Biochemist: A tyrosine juts from a target helix, with charged and greasy side chains around it. The protein is DiGeorge syndrome critical region protein 6-like, from Tetrapoda, and its partner is a 92-residue minibinder.

Target: MPRARRAAHSQPRRLQSPAAGGSVFPPAMERCGPGLGYEEPAERARQQERHYQLLSELQALVKGLPSACQQRLSYTILSDLALALIDGTVFEIVQGLLEIQHLTEKNLYNQRLKLHSEHRVLKQEMFHRHKEAQQSCKPHNLPILKAAQQRELEAVEQRIREEQRLMDEKIVLELDQKVVDQQSTLEKAGVSGFYITTNPQELTLQMNLLELIRKLQQKESLPEKAFS

Starting binder: MKIYKKRLFKKAKKFVKKFADDDDYEEVLDDLEDILYDDDDDDDDDWEEVFFEMLQIVLKVIRKRGGYEEYYKTYLNFMDFFFELLDEEEEE

In silico complex, binder last:
């Protein structure tokens, strides 16, 4: 669609002056918008150098993993991972996910410890009552008392075992939910290698990838490097 | 409390020896010794924190070497060992 812009000289304005001949290059929106991705050689060179540095570090860290894991971590996987790490956002996401995992492990540990402590107190109080009752019991009644006390002990121990079993089941379920949350979060962030799966070998690979990212962040000793 | 630390230390070494290579094993020993011989030896009872710190060291190795299924097993088994130690001390 040709506009009749014989105008000559408007131009480009931008620069203003063009319309005024000899116009300066304007900081017009056209210069600011288009070409941002291609026209910044110094920034592209810095990102390429950072990509190479991250990839080189990942390749070195992979050598510390089990051989089966090394075979599954192709150059393409590591190169795509290094690309995702360039701007530092994935490092922050992984740091947060691992903090949540750590806090969950600590919270479940504290719940299980509290449960164990409550069970110890319950049994100690029961044995104290049993001892005092036996000391004040007439000898011919002692067999009846001991039978009743044995039934109470068995009931309490059954209660304790069931509560411990339920807590352990809760622990496994909550820890597994955190793994699912990690998979979902990293998949949505576009990090290569993460997706929802229940396959144990794939889960193990994803666990190894998380540890690679964590260890890579630790090797970059300055926080600004980790965030850039 | 000091007896707990030594028995936990031995258990953690046994758990990680199954999975760690020689370099990981030495790193784990250094981390565990820092906990065991920490100069904070006052009478405050922080054994619950010491146990959790040792658990974290063990889990770090398991995440790297043992994989997904071993992670849950190790978490539960190490806690069971800790509770066995607590029950044994109560009997003494």
């Amino acid at each position: 669609m040709p506009r009749a812009r014989r105008a000559a000289h408007s131009q480009p304005r931008r620069l203003q002056s063009p319309a005024a001949g000899g116009s300066v290059f304007p900081p017009a929106m056209e210069r600011c918008g288009p070409g941002l991705g291609y026209e910044e050689p110094a920034e592209r060179a810095r990102q390429q150098e950072r990509h190479y540095q991250l990839l080189s570090e990942l390749q070195a860290l992979v050598k510390g993993l089990p051989s089966a894991c090394q075979q599954r971590l192709s150059y393409t996987i590591l190169s795509d991972l290094a690309l995702a790490l360039i701007d530092g956002t994935v490092f922050e996401i992984v740091q947060g996910l691992l903090e949540i995992q750590h806090l969950t492990e600590k919270n479940l540990y504290n719940q299980r410890l509290k449960l164990h402590s409550e069970h110890r107190v319950l049994k100690q109080e029961m044995f104290h009552r049993h001892k005092e009752a036996q000391q004040s019991c007439k000898p011919h009644n002692l067999p009846i008392l001991k039978a009743a006390q044995q039934r109470e002990l068995e009931a309490v121990e059954q209660r304790i075992r069931e509560e411990q079993r339920l807590m352990d089941e809760k622990i496994v379920l909550e820890l597994d939910q955190k793994v699912v949350d990690q998979q979902s979060t990293l998949e949505k962030a576009g990090v290569s290698g993460f997706y929802i799966t229940t396959n144990p070998q794939e889960l193990t690979l994803q666990m190894n990838l998380l540890e690679l990212i964590r260890k890579l962040q630790q090797k970059e000793s300055l926080p600004e490097k980790a965030f850039s | 409390m000091k007896i707990y630390k030594k028995r936990l230390f031995k258990k953690a070494k046994k758990f990680v020896k199954k999975f760690a290579d020689d370099d990981d094993y030495e790193e784990v020993l250094d981390d565990l010794e820092d906990i065991l011989y920490d100069d904070d030896d006052d009478d405050d009872d922080d054994w619950e924190e010491v146990f959790f710190e040792m658990l974290q060291i063990v889990l770090k190795v398991i995440r790297k070497r043992g994989g997904y299924e071993e992670y849950y097993k190790t978490y539960l088994n190490f806690m069971d060992f800790f509770f066995e130690l607590l029950d044994e001390e109560e009997e003494e």

Structural biologist: That tyrosine is the target's Y109, which faces the binder's third and fourth helices. Every structure and outcome here comes from computation, with nothing measured at the bench.

Biochemist: What would you expect from the binder swaps K64S/F83L?

Structural biologist: Probably stronger predicted binding, so this becomes the parent sequence. In helix 3, serine keeps the backbone hydrogen bond to the target's N208, giving up contact with its L65 but removing a positive charge near its K215. In helix 4, leucine still rests against the target's R112 and H116, though not L113. Less repulsion may explain the gain, but the swaps come together.

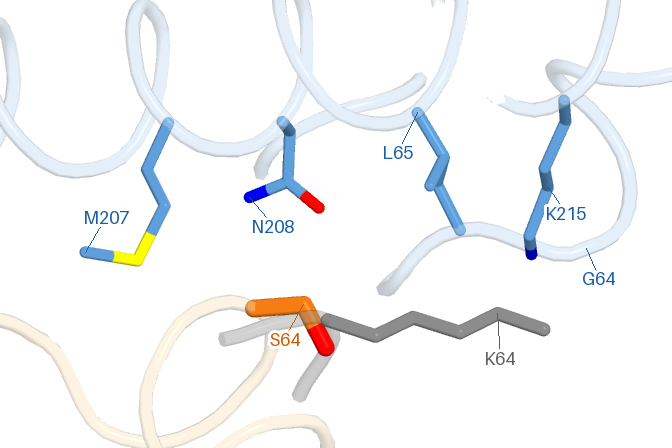
K64S near the target's L65, N208 and K215, with the old side chain gray, the new one orange and target residues blue. Throughout, dashed lines are the polar contacts of just the one model drawn; the text counts only contacts that most of the models share.

Biochemist: Would F51W/S64E/Y71L help or hurt?

Structural biologist: Hurt, by prediction, so the parent stays. W51 leans on the target's Y109 as phenylalanine did. E64 pairs with the target's K215 but sits near its negative E211 and loses the N208 bond. In helix 4, L71 only grazes the target's M207, whereas tyrosine hydrogen-bonded to its E105 and touched L175. Either loss could matter.

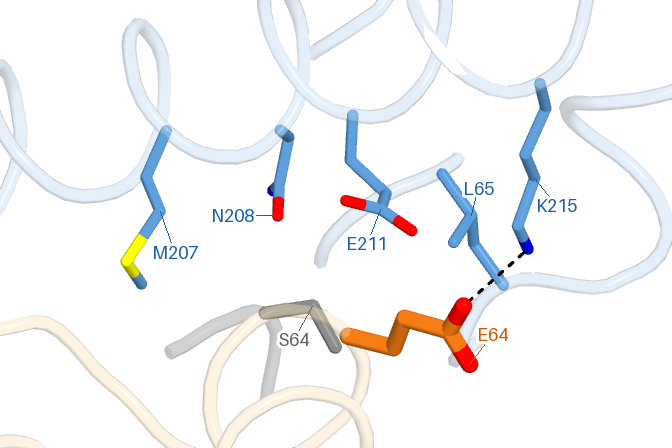
S64E beside the target's N208, E211 and K215.

Biochemist: Does K11E/F19Y compromise binding relative to the parent?

Structural biologist: No, it is predicted to match it. Both positions lie in helix 1 and make no lasting contact with the target, before or after. A tie leaves the parent in place.

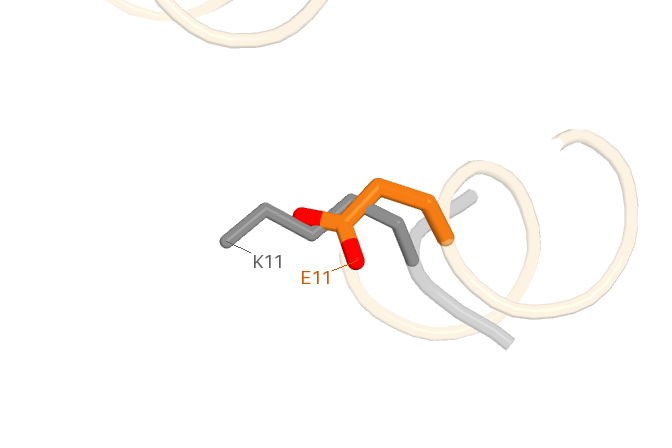
K11E, with no target residue close enough to draw.

Biochemist: How should E48F/F52L rank?

Structural biologist: Below the parent in predicted binding. In helix 3, F48 touches the target's Y109, N110 and L113 but loses the backbone hydrogen bond to Y109. The F52 ring spanned the target's H102, E105, K106 and Y109, while leucine reaches only K106. The binder's Q56 also loses its bond to E105, so the cost may be spread out.

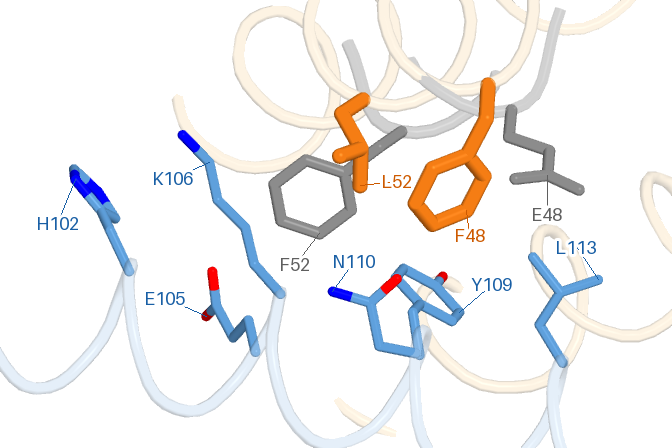
F52L and E48F near the target's H102, K106, Y109 and L113.

Biochemist: Is binding enhanced by F9Y/R65N/Y71L?

Structural biologist: No, the prediction is that it's diminished. Position 9, in helix 1, stays off the target. R65, in helix 3, hydrogen-bonded to the backbone of the target's G64, but the shorter asparagine just brushes its P66. L71 loses the tyrosine's hold on the target's E105 and L175. Y71L is a suspect again, though never alone.

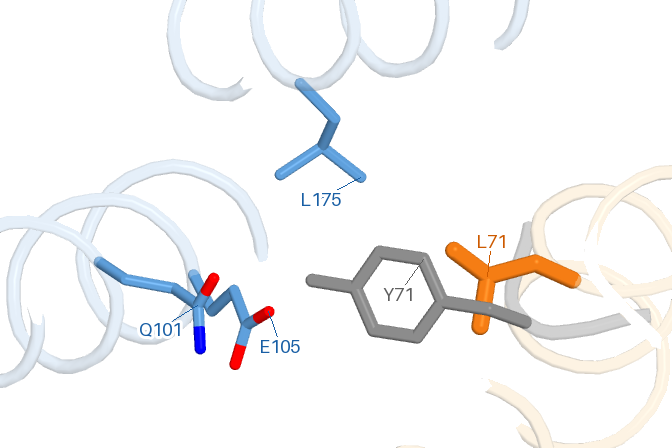
Y71L with the target's Q101, E105 and L175.

Biochemist: With Y68W/Y71S/Y72N, would the binder hold on more firmly?

Structural biologist: No, about as firmly as before, as modelled. All three lie in helix 4. S71 makes no lasting contact, but W68 trades the target's L203 for L175, keeps V179 and M207, and hydrogen-bonds to D176. N72 retains the tyrosine's bond to D176. Perhaps the larger ring at 68 compensates, so Y71 is dispensable in this setting.

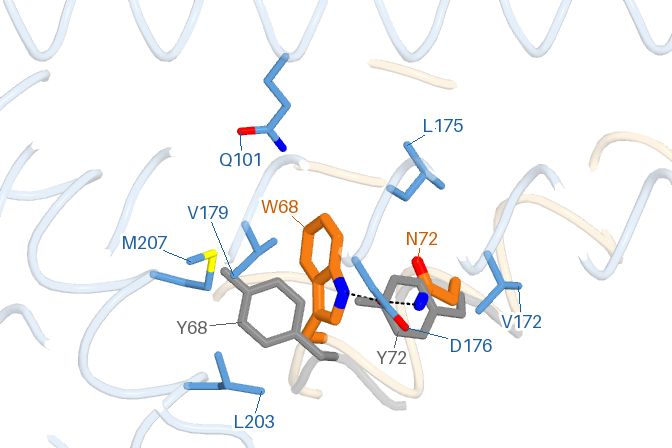
Y68W and Y72N among the target's V172, L175, D176, V179 and M207.

Biochemist: What would you expect from E48P/L76K?

Structural biologist: Weaker binding is the likely result in the model. P48 preserves the contacts with the target's Y109 and L113. In helix 4, L76 lay against the target's D168 and I171, whereas lysine forms a salt bridge with D168 and leaves I171. The binder's Y71 and Y75 also loosen from the target's E105. The new charge pair may not repay the lost packing, or proline may disturb its helix.

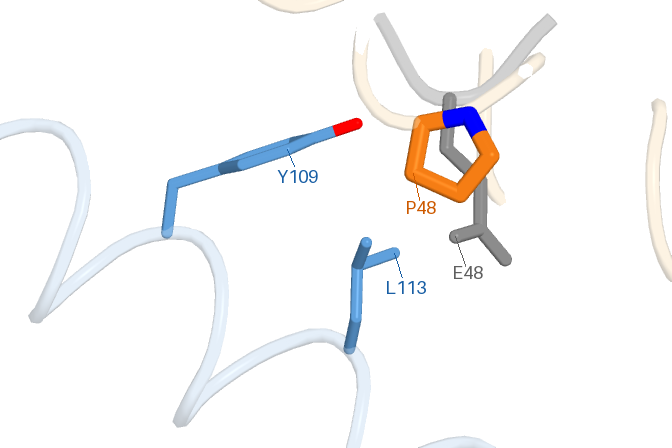
E48P beside the target's Y109 and L113.

Biochemist: Would M79I/F82A help or hurt?

Structural biologist: Neither, really, according to the prediction. In helix 4, I79 stays against the target's Y109 but lacks methionine's reach to R112. F82 only skimmed the target's Y109 and L113, so alanine gives up little. The binder's W47 and L83 pick up contact with L113, possibly evening things out.

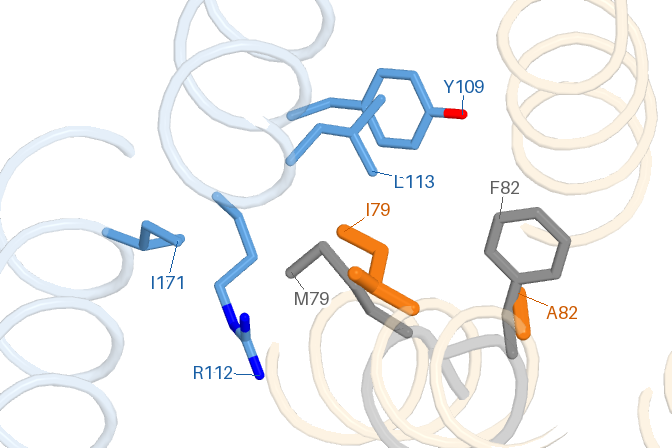
M79I and F82A near the target's Y109, R112 and L113.

Biochemist: Does E49Q/R65P compromise binding?

Structural biologist: No, predicted binding matches the parent's. In helix 3, neutral Q49 loses the salt bridge to the target's K106, and P65 loses the bond to its G64 backbone. Neither link seems essential, perhaps because water competes well for such polar groups.

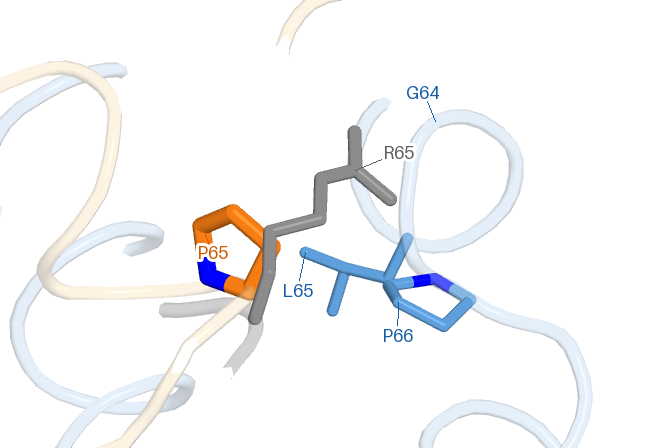
R65P near the target's G64, L65 and P66.

Biochemist: Where does S64T/R65W rank?

Structural biologist: Level with the parent, as computed. Threonine, small and uncharged like serine, keeps the backbone bond to the target's N208. W65 replaces the arginine's hydrogen bond with a ring lying across the target's G64, L65 and P66. That loop seems to accept very different neighbors.

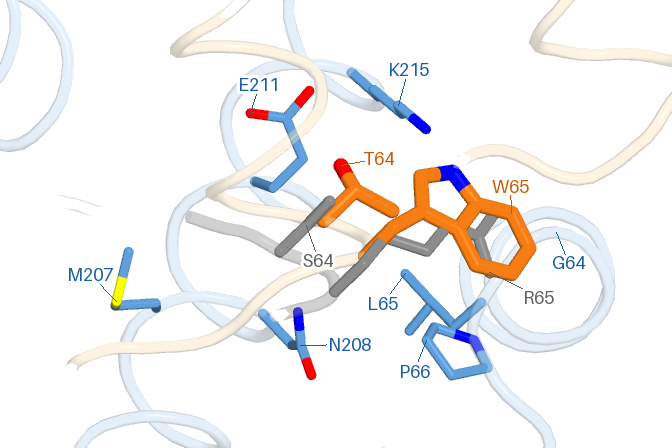
S64T and R65W by the target's G64, L65, P66 and N208.

Biochemist: Is binding enhanced by D24L/R63Q/L86M?

Structural biologist: No, it's predicted to be essentially unaltered. Position 24, in helix 2, makes no lasting contact either way, and M86, in helix 4, only grazes the target's Y109. In helix 3, Q63 exchanges a salt bridge with the target's E105 for a hydrogen bond to its Q101, while still touching M207. A long polar side chain may be enough there.

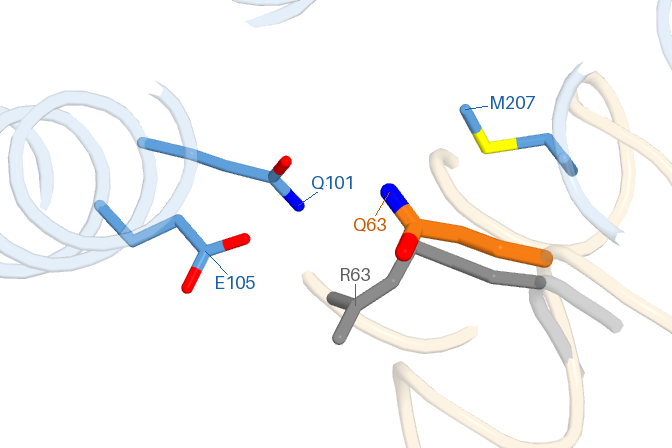
R63Q with the target's Q101, E105 and M207.

Biochemist: Would E48R/L76Y/L83P give a firmer hold?

Structural biologist: No, a far weaker one is predicted. R48 keeps the glutamate's contacts, and Y76 hydrogen-bonds to the backbone of the target's D168, trading I171 for V172. P83 loses the target's R112 and H116 altogether. Proline lacks the backbone hydrogen a helix needs, so I suspect it distorts helix 4, although it isn't tested alone.

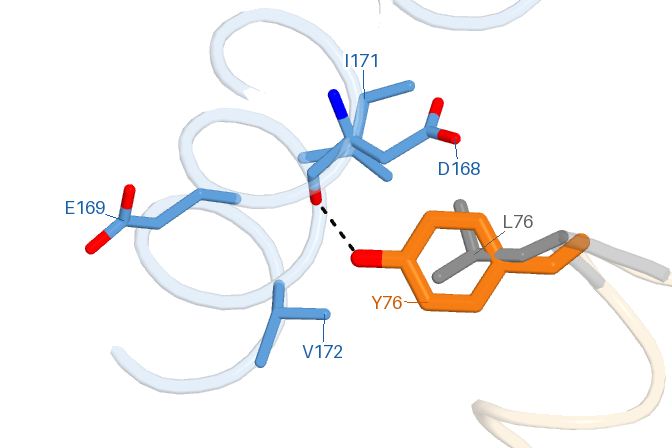
L76Y near the target's D168, I171 and V172.

Biochemist: What would you expect from Q56A/L83T/E90L?

Structural biologist: Roughly unchanged predicted binding. A56, in helix 3, cannot make the glutamine's hydrogen bonds to the target's H102 and E105. T83 keeps contact with its H116 but not R112. Late in helix 4, L90 still lies against the target's R120, without the salt bridge. New contacts elsewhere, including one between the binder's D24 and the target's K215, may offset these losses.

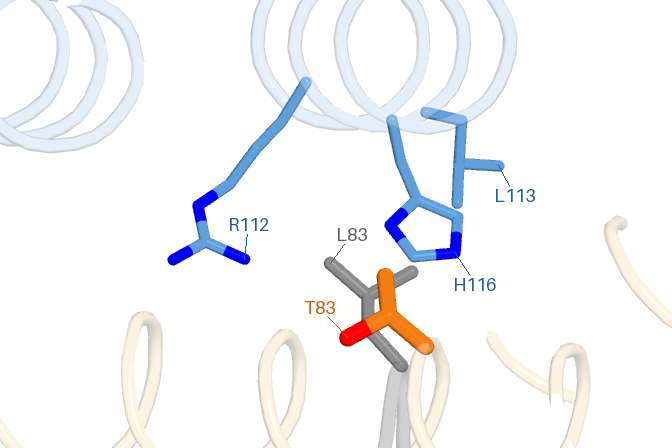
L83T beside the target's R112, L113 and H116.

Biochemist: Would F52A/Y72F help or hurt?

Structural biologist: Neither, in the model. F72 still covers the target's V172, L175 and D176, losing only the hydroxyl's bond to D176. A52 retains just the target's Y109. Since alanine is tolerated here, the earlier E48F/F52L setback can't simply be blamed on a missing ring.

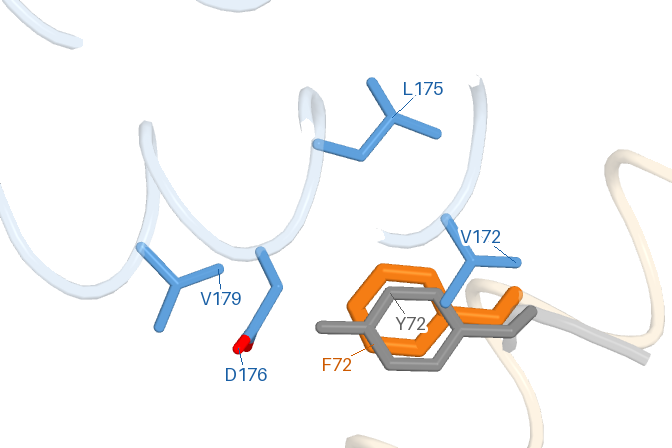
Y72F against the target's V172, L175 and D176.

Biochemist: Does F52N/L59R/L83D compromise binding?

Structural biologist: Yes, severely, by prediction. No reliable bound arrangement emerges, so there are no new contacts to read. The parent's F52 and L83 lie against the target, and L59, in helix 3, skims its E105. Making all three hydrophobic residues polar or charged could undermine the interface or the binder's own fold.

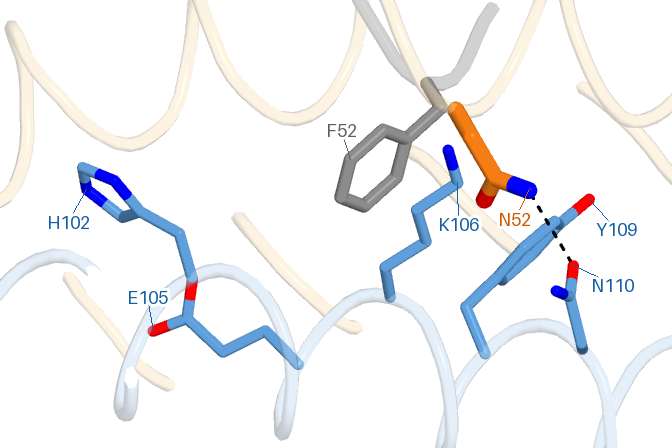
F52N with the target's H102, E105, K106 and Y109.

Biochemist: How should D23E/L59I/Y72L rank?

Structural biologist: Above the parent in predicted binding, and it becomes the new parent sequence. E23, in helix 2, stays off the target, and I59 skims its E105 as leucine did. L72 touches only the target's L175, giving up V172 and D176. Meanwhile the binder's Y68 gains hydrogen bonds to the backbone of L175 and D176, and its R63 gains one to the target's Q101. A smaller residue at 72 may let Y68 settle in, but no swap is isolated.

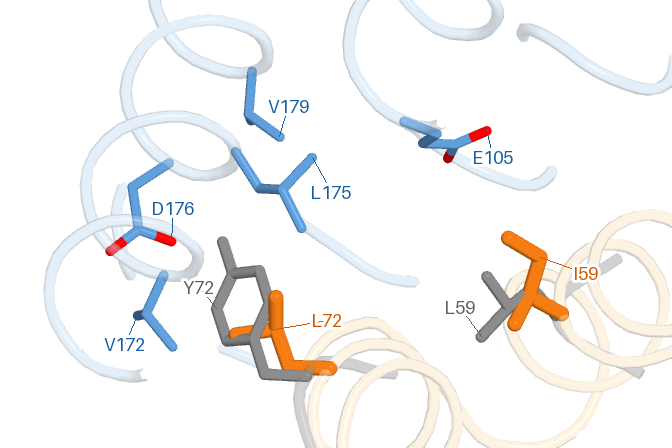
Y72L and L59I near the target's E105, V172, L175 and D176.

Biochemist: Is binding enhanced by D80L/E90D?

Structural biologist: No, it's essentially unaltered in the prediction. In helix 4, L80 gives up a salt bridge with the target's R112 but also removes a negative charge near its D168, and those effects may cancel. D90 pairs with the target's R120 just as glutamate did.

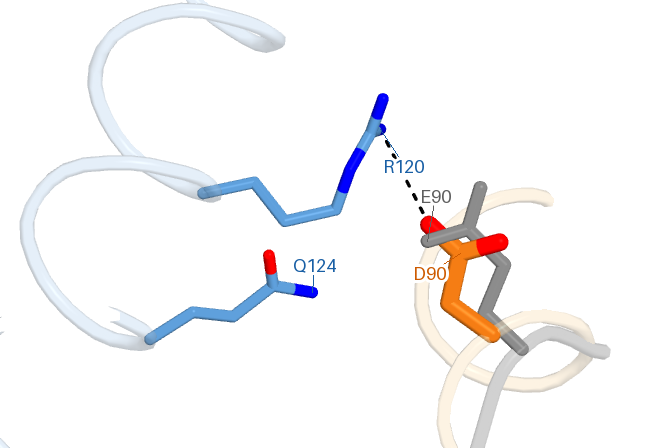
E90D near the target's R120 and Q124.

Biochemist: With Y71L/Y75W/L76S, would the binder hold on more firmly?

Structural biologist: No, much less firmly, as modelled, and it shifts on the target. Y75, in helix 4, hydrogen-bonded to the backbone of the target's E105 and Y109 while touching I171 and L175. W75 keeps those last two but turns to D168 and V172. L71 leaves the target's E105 and L175 for V172, and S76 loses I171 while bonding to D168. Removing both tyrosines may release helix 4 from the helix carrying E105.

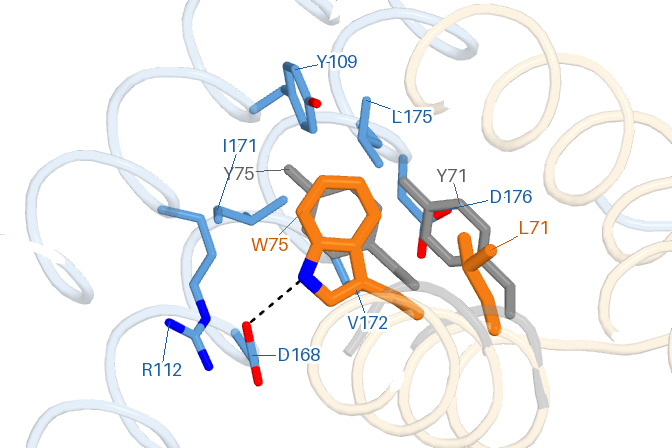
Y75W and Y71L, with the old binder laid onto the new pose, near the target's Y109, D168, I171, V172 and L175.

Biochemist: Which design is best overall?

Structural biologist: The one carrying D23E/L59I/K64S/Y72L/F83L. It is predicted to bind better than the start, with a confidently modelled interface.

Final binder: MKIYKKRLFKKAKKFVKKFADDEDYEEVLDDLEDILYDDDDDDDDDWEEVFFEMLQIVIKVIRSRGGYEEYLKTYLNFMDFFLELLDEEEEE

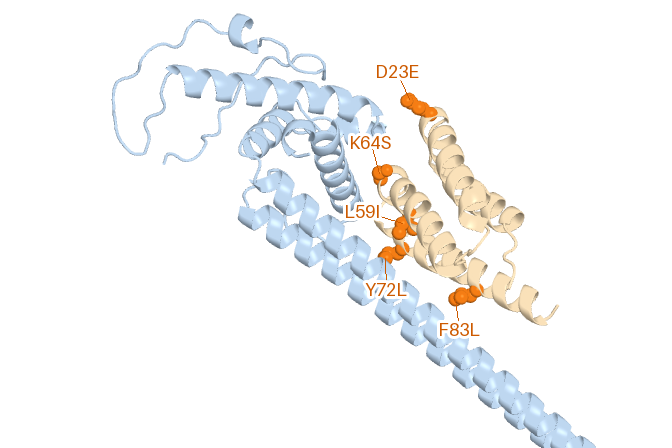
The whole final complex, with the target pale blue, the binder pale orange and side chains that differ from the start as orange spheres.

Biochemist: So what does this target want from a binder?

Structural biologist: The predictions favor a hydrophobic face edged with hydrogen bonds, though every lesson comes from combined swaps. On the binder, that means tyrosines at 71 and 75 reaching the target's E105 and L175, an aromatic at 68 by its V179, and leucines at 72, 76 and 83 against its L175, I171 and H116 respectively. The binder's F51, F52 and M79 surround the target's Y109, though 52 and 79 can shrink. Position 64 suits a small uncharged residue, while 49, 56, 65 and 90 are forgiving.

The predictions disfavor designs with leucine at 71, proline or aspartate at 83, or several hydrophobic positions turned polar together. Every design replacing E48 or L76 also fares worse, and a new salt bridge is no guarantee of stronger predicted binding.